Researcher: How does an antibody grip a surface crowded with carboxylates, with a few arginines and nonpolar patches among them? That is the problem at this site on the bacterial ribonuclease VapC.

The target sequence is: MTLLDTSALYALASDRDPRHREAVRIAGALAAEEEPLLLHTYILCEAFSLVHRRRGMQAALAMDSGLALHEIVVVDLPLHGRAVARQRSGDSARVSLVDAVSFVVMEDWGIDVAFAFDPDFERAGFRLRGGR

The starting antibody Fv is: VH: QVQLVESGGGVVQPGRSLRLSCAASGFTDDDSSMHWVRQTPDRGLEWVAIIKEGGRRKFYADSVKGRFTISRDNYKNTLYLQMNSLRAEDTAVYFCARSDSSPDLRNIMVYWGQGTLVTVSS VL: DIQMTQSPSTLSASVGDRVTITCRASQSVFNLLAWYQQKPGKAPKLLIYKAKRLQTGVPSRFSGSGSGTEFTLTISGLQPDDFVTYYCLQYRGYWTFGQGTKVEIK

Predicted starting complex, target first:
């Protein structure tokens, strides 16, 4: 199982993004492997808002319609609180709340790999499919 | 030709400690996770522990958490299991296992040793 | 924790028979299910991963199917070496084996 990050979703949704071709290649490899993908509702919110702002509503709606095939974890208040507690540690002070939630979800699910263009996943001890 | 060879099994009394070793040879990469899995006739196969390729991330089954420690020496290509506070229910054949570097096989046990017997009896 | 229930515990069959072994998960494991074969006194051998993909060197008489919570291993045309024990493994989150199925000669 692989976590699907905002950075990968944006790269897939925007053909102007310099990582677009790499993102499409990785998505194709994951599909050929039949790799289950998981995201959480904070990624969903962040990716939709970013794609809407940068690419418009039609692009955001197109991205969103494709996500129903994946496992989606609803971020509840306990999960949010655990992510905030991680943010309070000095080691995680630079990472976003969305990434902190991702790290908690990955640990809870035993997920080792993120599809992302965000080096904070490697710094947290996870593997990347993607880059910087 | 890839090979995993376990050693260090034996008979020990409850509450004692034992250290298992697994020598790996013939692998062309060190980008794979290693596991310990144990087996009894009554309970079958039970996953015990994993150490990830970097050697820092380690996970344990609830039944052994706090008593067992997994570690690896990448220079010697050797996996270890330190078993403390041993109990009768820890009696089993202990297998060393390794994942493959390919993305499809990274999270399952592909290569196995032949096992080493640990008997915990009073 | 994800629990795996394997059935039957023991199965009697003849050479050439087609047999089916079932695993049920307590919650969805998607396609993250593997099948292992184990001969007496030997280590387990990976047969199938991602529910239906054959590992390299595994004969085509072995096949897997299912997704989510229910999975099957089918052996079409049993051979003498197939009368051994089979285990399913979920690897969605950590690792849990089924209890095993012993295939015995009739």
């Amino acid at each position: 199982m692989t976590l699907l990050d905002t950075s990968a979703l944006y790269a897939l949704a925007s053909d102007r993004d310099p990582r677009h071709r790499e993102a499409v290649r990785i998505a194709g490899a994951l599909a050929a492997e039949e790799e289950p993908l998981l995201l959480h509702t904070y990624i969903l919110c962040e990716a939709f808002s970013l794609v809407h702002r940068r690419r418009g509503m039609q692009a955001a709606l197109a991205m969103d319609s494709g996500l129903a095939l994946h496992e989606i974890v609803v971020v509840d208040l306990p999960l949010h609180g655990r992510a905030v507690a991680r943010q309070r540690s000095g080691d995680s002070a630079r990472v976003s709340l969305v990434d902190a939630v991702s790290f908690v979800v990955m640990e809870d699910w035993g997920i080792d790999v993120a599809f992302a263009f965000d080096p904070d996943f490697e710094r947290a001890g996870f593997r990347l499919r993607g880059g910087r | 030709q890839v090979q995993l060879v376990e050693s260090g099994g034996g008979v020990v009394q409850p509450g004692r400690s034992l250290r298992l070793s697994c020598a790996a040879s013939g692998f062309t990469d060190d980008d794979s996770s290693m596991h310990w899995v144990r087996q009894t006739p009554d309970r079958g196969l039970e996953w015990v522990a994993i150490i990830k390729e970097g050697g820092r991330r380690k996970f344990y089954a609830d039944s052994v958490k706090g008593r067992f420690t997994i570690s690896r020496d990448n220079y010697k290509n050797t996996l270890y299991l330190q078993m403390n506070s041993l109990r009768a229910e820890d009696t089993a054949v202990y297998f060393c296992a390794r994942s493959d570097s390919s993305p499809d096989l990274r999270n399952i046990m592909v290569y196995w040793g032949q096992g080493t017997l640990v008997t915990v009896s009073s | 924790d994800i629990q795996m229930t394997q059935s039957p515990s023991t199965l009697s069959a003849s050479v050439g028979d087609r047999v089916t072994i079932t695993c049920r998960a307590s919650q969805s494991v998607f396609n993250l299910l593997a099948w292992y074969q184990q001969k007496p006194g030997k280590a387990p051998k990976l047969l199938i991963y991602k529910a239906k993909r054959l590992q390299t060197g595994v004969p085509s008489r072995f096949s897997g199917s299912g997704s989510g919570t229910e999975f099957t291993l089918t052996i079409s045309g049993l051979q003498p070496d197939d009368f051994v024990t089979y285990y399913c493994l979920q690897y969605r989150g950590y690792w849990t084996f089924g209890q095993g199925t012993k295939v015995e000669i009739k």

Modeller: Residues are numbered sequentially along each chain. All the structures and binding effects here come from prediction, not from experiment.

Researcher: In CDR-L2, light Lys50 forms a salt bridge with target Glu35 and a hydrogen bond to the Glu33 backbone. What does K50Y do?

Modeller: Predicted binding is far weaker, and the mutant has no reliable pose. Tyrosine cannot pair charges with Glu35, and its ring may fit poorly there.

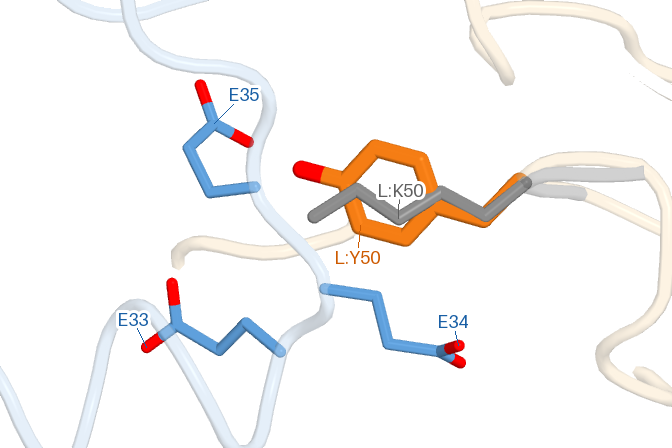
Light K50Y overlaid on the lead's pose near target Glu33, Glu34 and Glu35, with the old side chain gray, the new orange and target residues blue. These views use one predicted model apiece and draw its polar contacts as dashes; the text goes by what most predictions agree on, which may be fewer bonds.

Researcher: Light Arg53 pairs with target Glu34, lies against Glu33 and hydrogen-bonds to the Ala32 backbone. How about R53I?

Modeller: The calculation strongly disfavors it and cannot place the antibody with confidence. Isoleucine offers neither charge nor side-chain hydrogen bonds, both of which this acidic stretch probably needs.

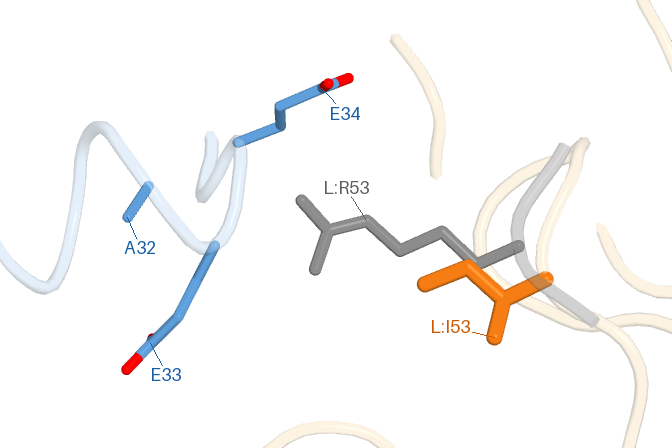
Light R53I with target Ala32, Glu33 and Glu34.

Researcher: In CDR-L1, light Asn31 hydrogen-bonds to the backbone of target Glu34 and rests on Pro36. And N31G?

Modeller: It ranks far worse, with an uncertain binding mode. Removing the side chain presumably sacrifices those contacts and may loosen the loop.

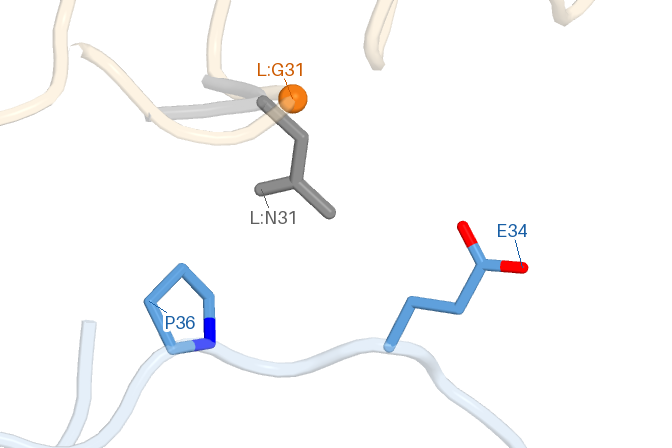
Light N31G with target Glu34 and Pro36.

Researcher: Light Arg92, in CDR-L3, leans on target Trp109. What happens with R92W?

Modeller: The modelled interaction gets much weaker, and no dependable pose emerges. A rigid indole may not fit where the flexible arginine lies.

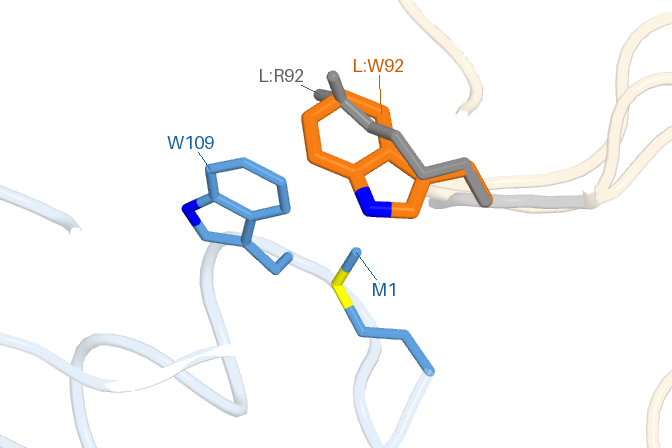
Light R92W overlaid on the lead's pose near target Met1 and Trp109.

Researcher: Heavy Asp104, in CDR-H3, touches target Glu33, putting like charges together. What about D104Y?

Modeller: That is expected to reduce affinity. Tyrosine still contacts Glu33, and heavy Phe59 now meets target Glu107, but light Arg53 no longer lies against Glu33. Disturbing that arginine may cost more than removing the repulsion gains.

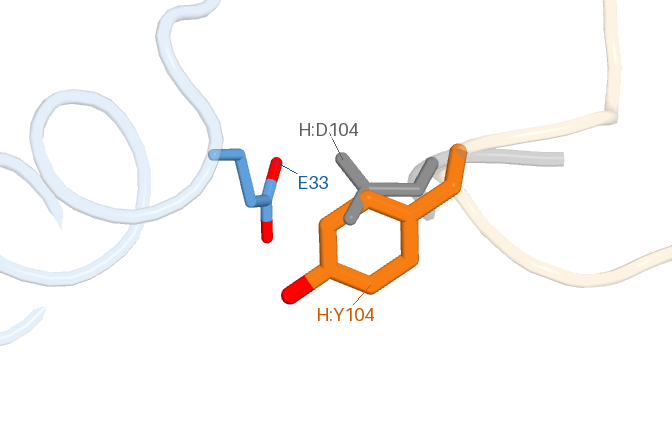
Heavy D104Y with target Glu33.

Researcher: Light Lys52, in CDR-L2, makes a salt bridge with target Glu34. How does K52D fare?

Modeller: It ranks far worse, without a trustworthy pose. Swapping attraction for repulsion beside Glu34 is the likely cause.

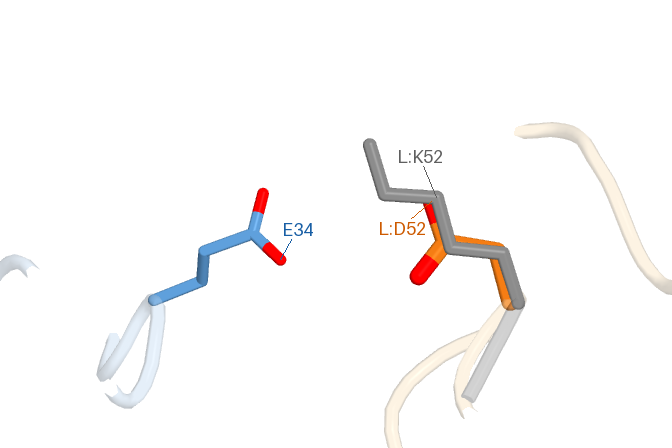
Light K52D overlaid on the lead's pose near target Glu34.

Researcher: And light K52Q, putting a neutral amide in place of that same salt bridge?

Modeller: Predicted binding is weaker, though less drastically. Glutamine hydrogen-bonds to target Glu34. Together, these mutants suggest a preference for positive over neutral, and neutral over negative.

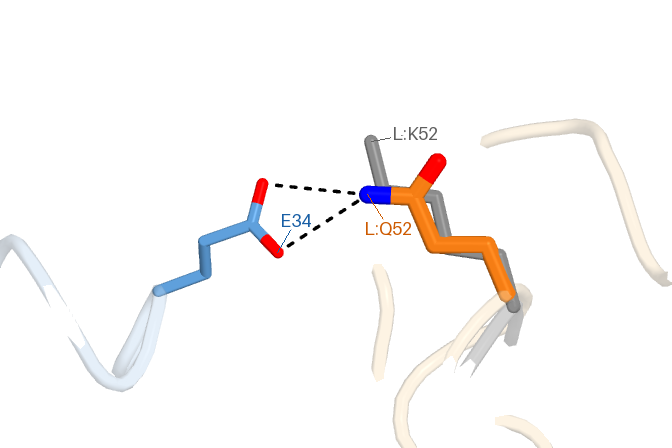
Light K52Q with target Glu34.

Researcher: Back at light Arg92, against target Trp109, what does R92I give?

Modeller: A much worse ranking, with no convincing placement. Both aromatic and branched replacements are disfavored, so arginine's flexibility or charge may matter, though its contact with Trp109 cannot tell us which.

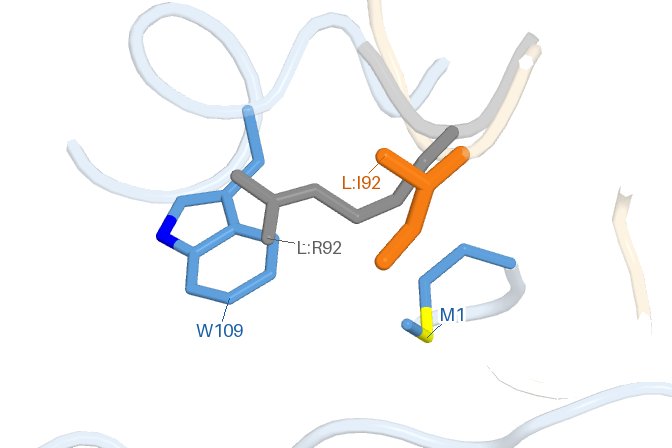
Light R92I with target Met1 and Trp109.

Researcher: In CDR-H1, heavy Asp31 pairs with target Arg127. What about D31E?

Modeller: Predicted binding is essentially unchanged. Glutamate keeps the salt bridge, so the extra length seems tolerated. The starting design remains the current lead.

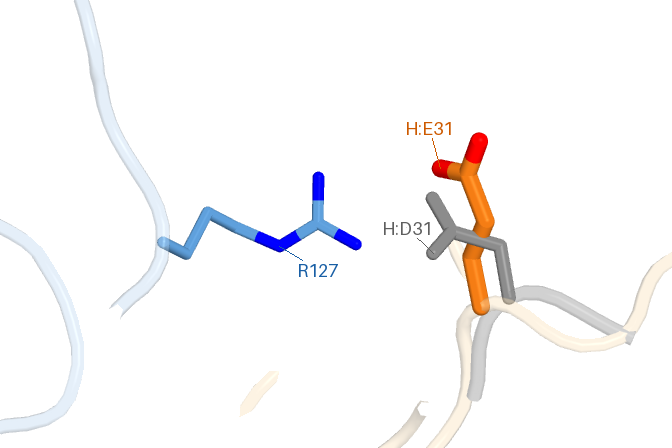
Heavy D31E with target Arg127.

Researcher: Light Gly93, in CDR-L3, only grazes target Trp109. What is the effect of G93A?

Modeller: Affinity is expected to fall sharply, and the pose becomes uncertain. So faint a contact does not explain that. Perhaps the loop needs a backbone shape that glycine adopts more easily.

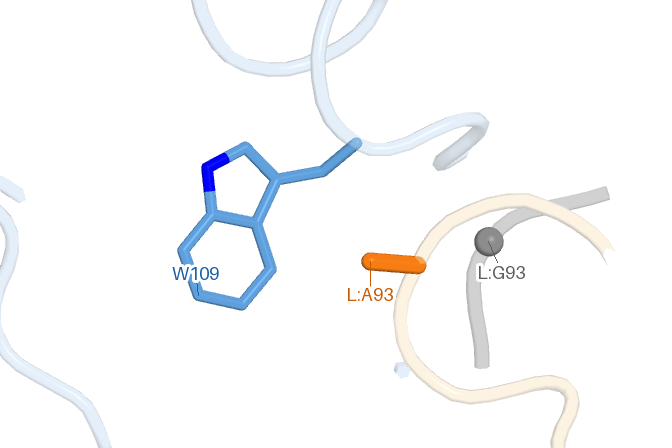
Light G93A with target Trp109.

Researcher: Heavy Pro103, in CDR-H3, sits against target Arg129. How does P103W do?

Modeller: The calculation favors it, and it becomes the current lead. Tryptophan keeps the Arg129 contact and also reaches target Val113 and Arg127. Its broad ring probably covers strand surface that proline leaves open, and aromatic faces suit arginine side chains.

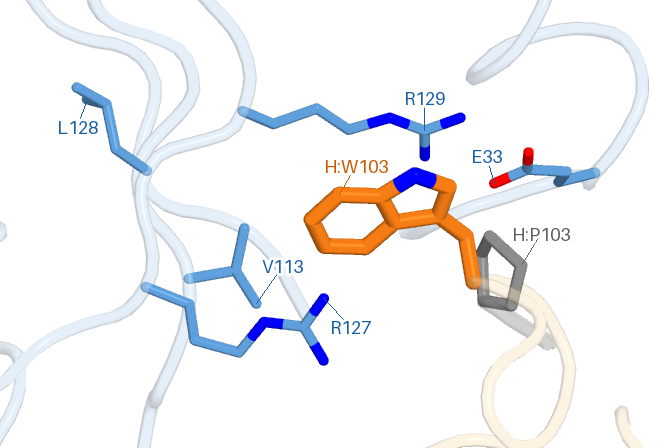
Heavy P103W with target Glu33, Val113, Arg127, Leu128 and Arg129.

Researcher: Light Leu32, in CDR-L1, nestles against target Met1 and Pro36. What does L32Q do to the new lead?

Modeller: The modelled interaction gets weaker. Glutamine retains Pro36 and hydrogen-bonds to the Met1 backbone, while heavy Arg56 gains contact with target Gly125. These apparently do not repay the lost nonpolar packing on Met1.

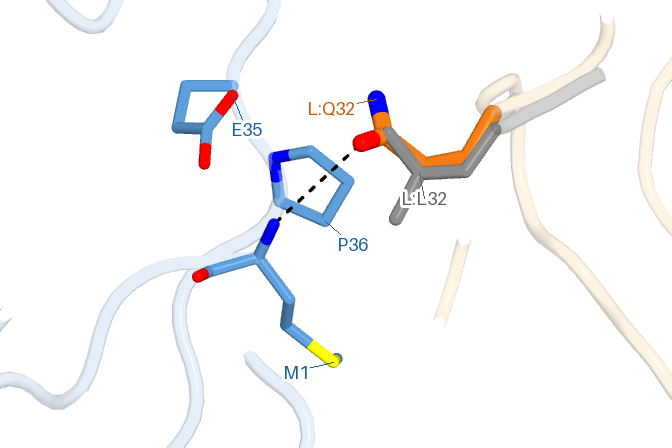
Light L32Q with target Met1, Glu35 and Pro36.

Researcher: With heavy Trp103 in place, light Lys52 still pairs with target Glu34. What does K52D do in this background?

Modeller: It ranks worse than the current lead, though this time a pose holds. Aspartate sits near the like-charged Glu34, and heavy Arg56 loses a hydrogen bond to the backbone of target Arg123. Repulsion is again the likely culprit, perhaps cushioned by the tryptophan.

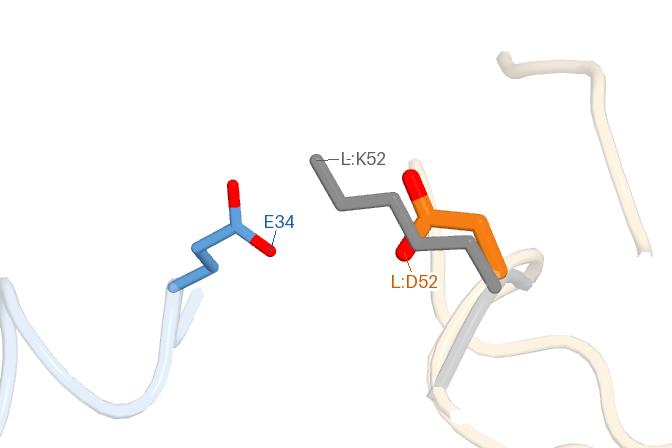
Light K52D with target Glu34.

Researcher: On the other chain, heavy Lys52 in CDR-H2 lies against target Asp112 and forms a salt bridge with it. What about K52E?

Modeller: Predicted binding is much weaker, leaving no credible pose. Glutamate would probably be repelled by Asp112, especially with heavy Glu53 already nearby.

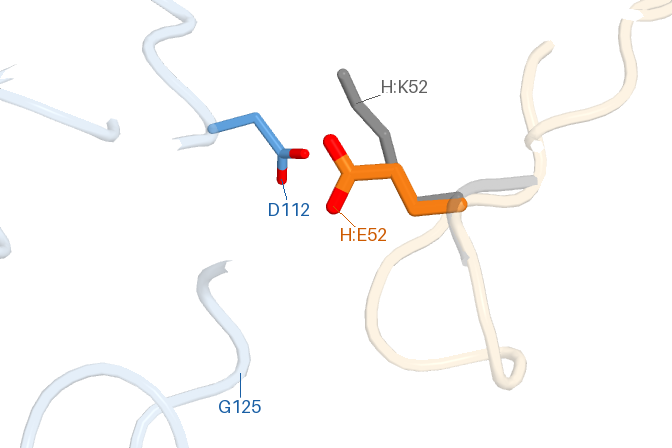
Heavy K52E overlaid on the lead's pose near target Asp112 and Gly125.

Researcher: And heavy K52R, at that same contact with Asp112?

Modeller: This mutation is expected to enhance affinity, and it joins P103W in the current lead. Arginine preserves the packing and salt bridge with Asp112 and adds a hydrogen bond to the backbone of target Gly110. Its guanidinium group seems able to serve both partners at once.

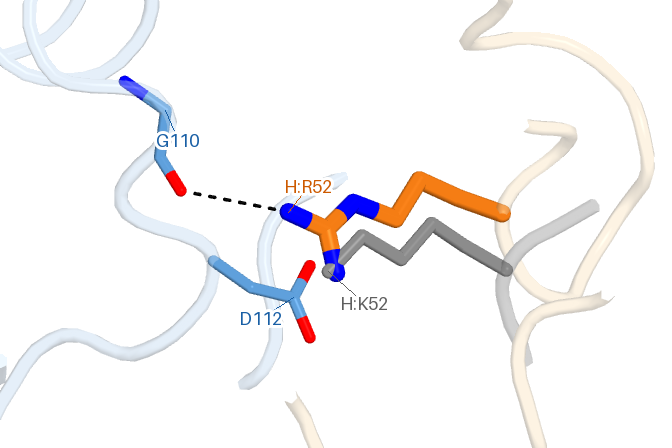
Heavy K52R with target Gly110 and Asp112.

Researcher: Light Tyr94, in CDR-L3, hydrogen-bonds to the backbone of target Glu107 and covers Gly110. How does Y94L compare?

Modeller: The mutant ranks worse. Leucine loses both contacts and merely brushes target Trp109, probably because it lacks tyrosine's reach and hydroxyl.

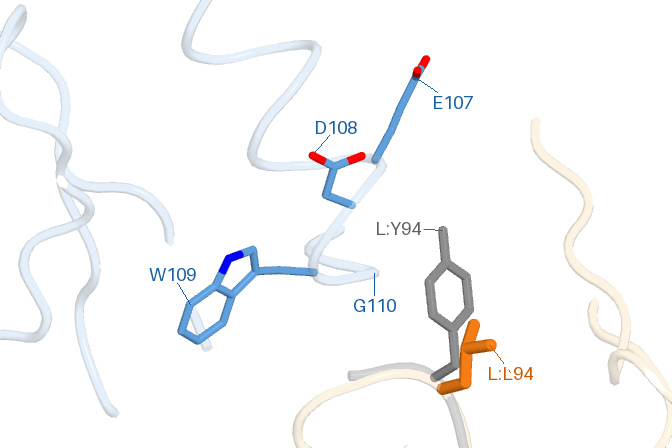
Light Y94L with target Glu107, Asp108, Trp109 and Gly110.

Researcher: Which design comes out best overall?

Modeller: The one carrying heavy P103W and heavy K52R, with the light chain unchanged. It ranks far better than the start, and its interface is predicted with confidence.

Its sequence is: VH: QVQLVESGGGVVQPGRSLRLSCAASGFTDDDSSMHWVRQTPDRGLEWVAIIREGGRRKFYADSVKGRFTISRDNYKNTLYLQMNSLRAEDTAVYFCARSDSSWDLRNIMVYWGQGTLVTVSS VL: DIQMTQSPSTLSASVGDRVTITCRASQSVFNLLAWYQQKPGKAPKLLIYKAKRLQTGVPSRFSGSGSGTEFTLTISGLQPDDFVTYYCLQYRGYWTFGQGTKVEIK

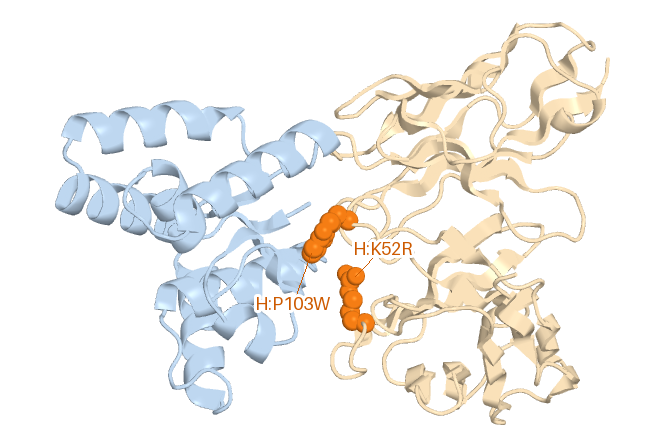
The whole final complex, with the target pale blue, the antibody pale orange and side chains that differ from the start as orange spheres.

Researcher: So what does this target want from a binder?

Modeller: The predictions favor positive side chains facing its acids: light Lys50 and Arg53 at target Glu33 to Glu35, and heavy Arg52 at Asp112, joined by heavy Arg57 and Arg106, which are not varied here. Lysine is also preferred at light 52, although its salt bridge is absent from the final model. Target Arg127 accepts either acid at heavy 31.

They also favor a broad aromatic at heavy 103, over target Val113, Arg127 and Arg129, and nonpolar packing by light Leu32 on Met1 and Pro36, beside the unvaried light Phe30. Light Asn31 and Tyr94 supply hydrogen bonds to the target backbone, and light Arg92 and Gly93 are best kept near Trp109.

The calculations argue against acids at position 52 of either chain, uncharged replacements for the CDR-L2 cations, and assuming that relief of a like-charge contact, as at heavy Asp104, must help.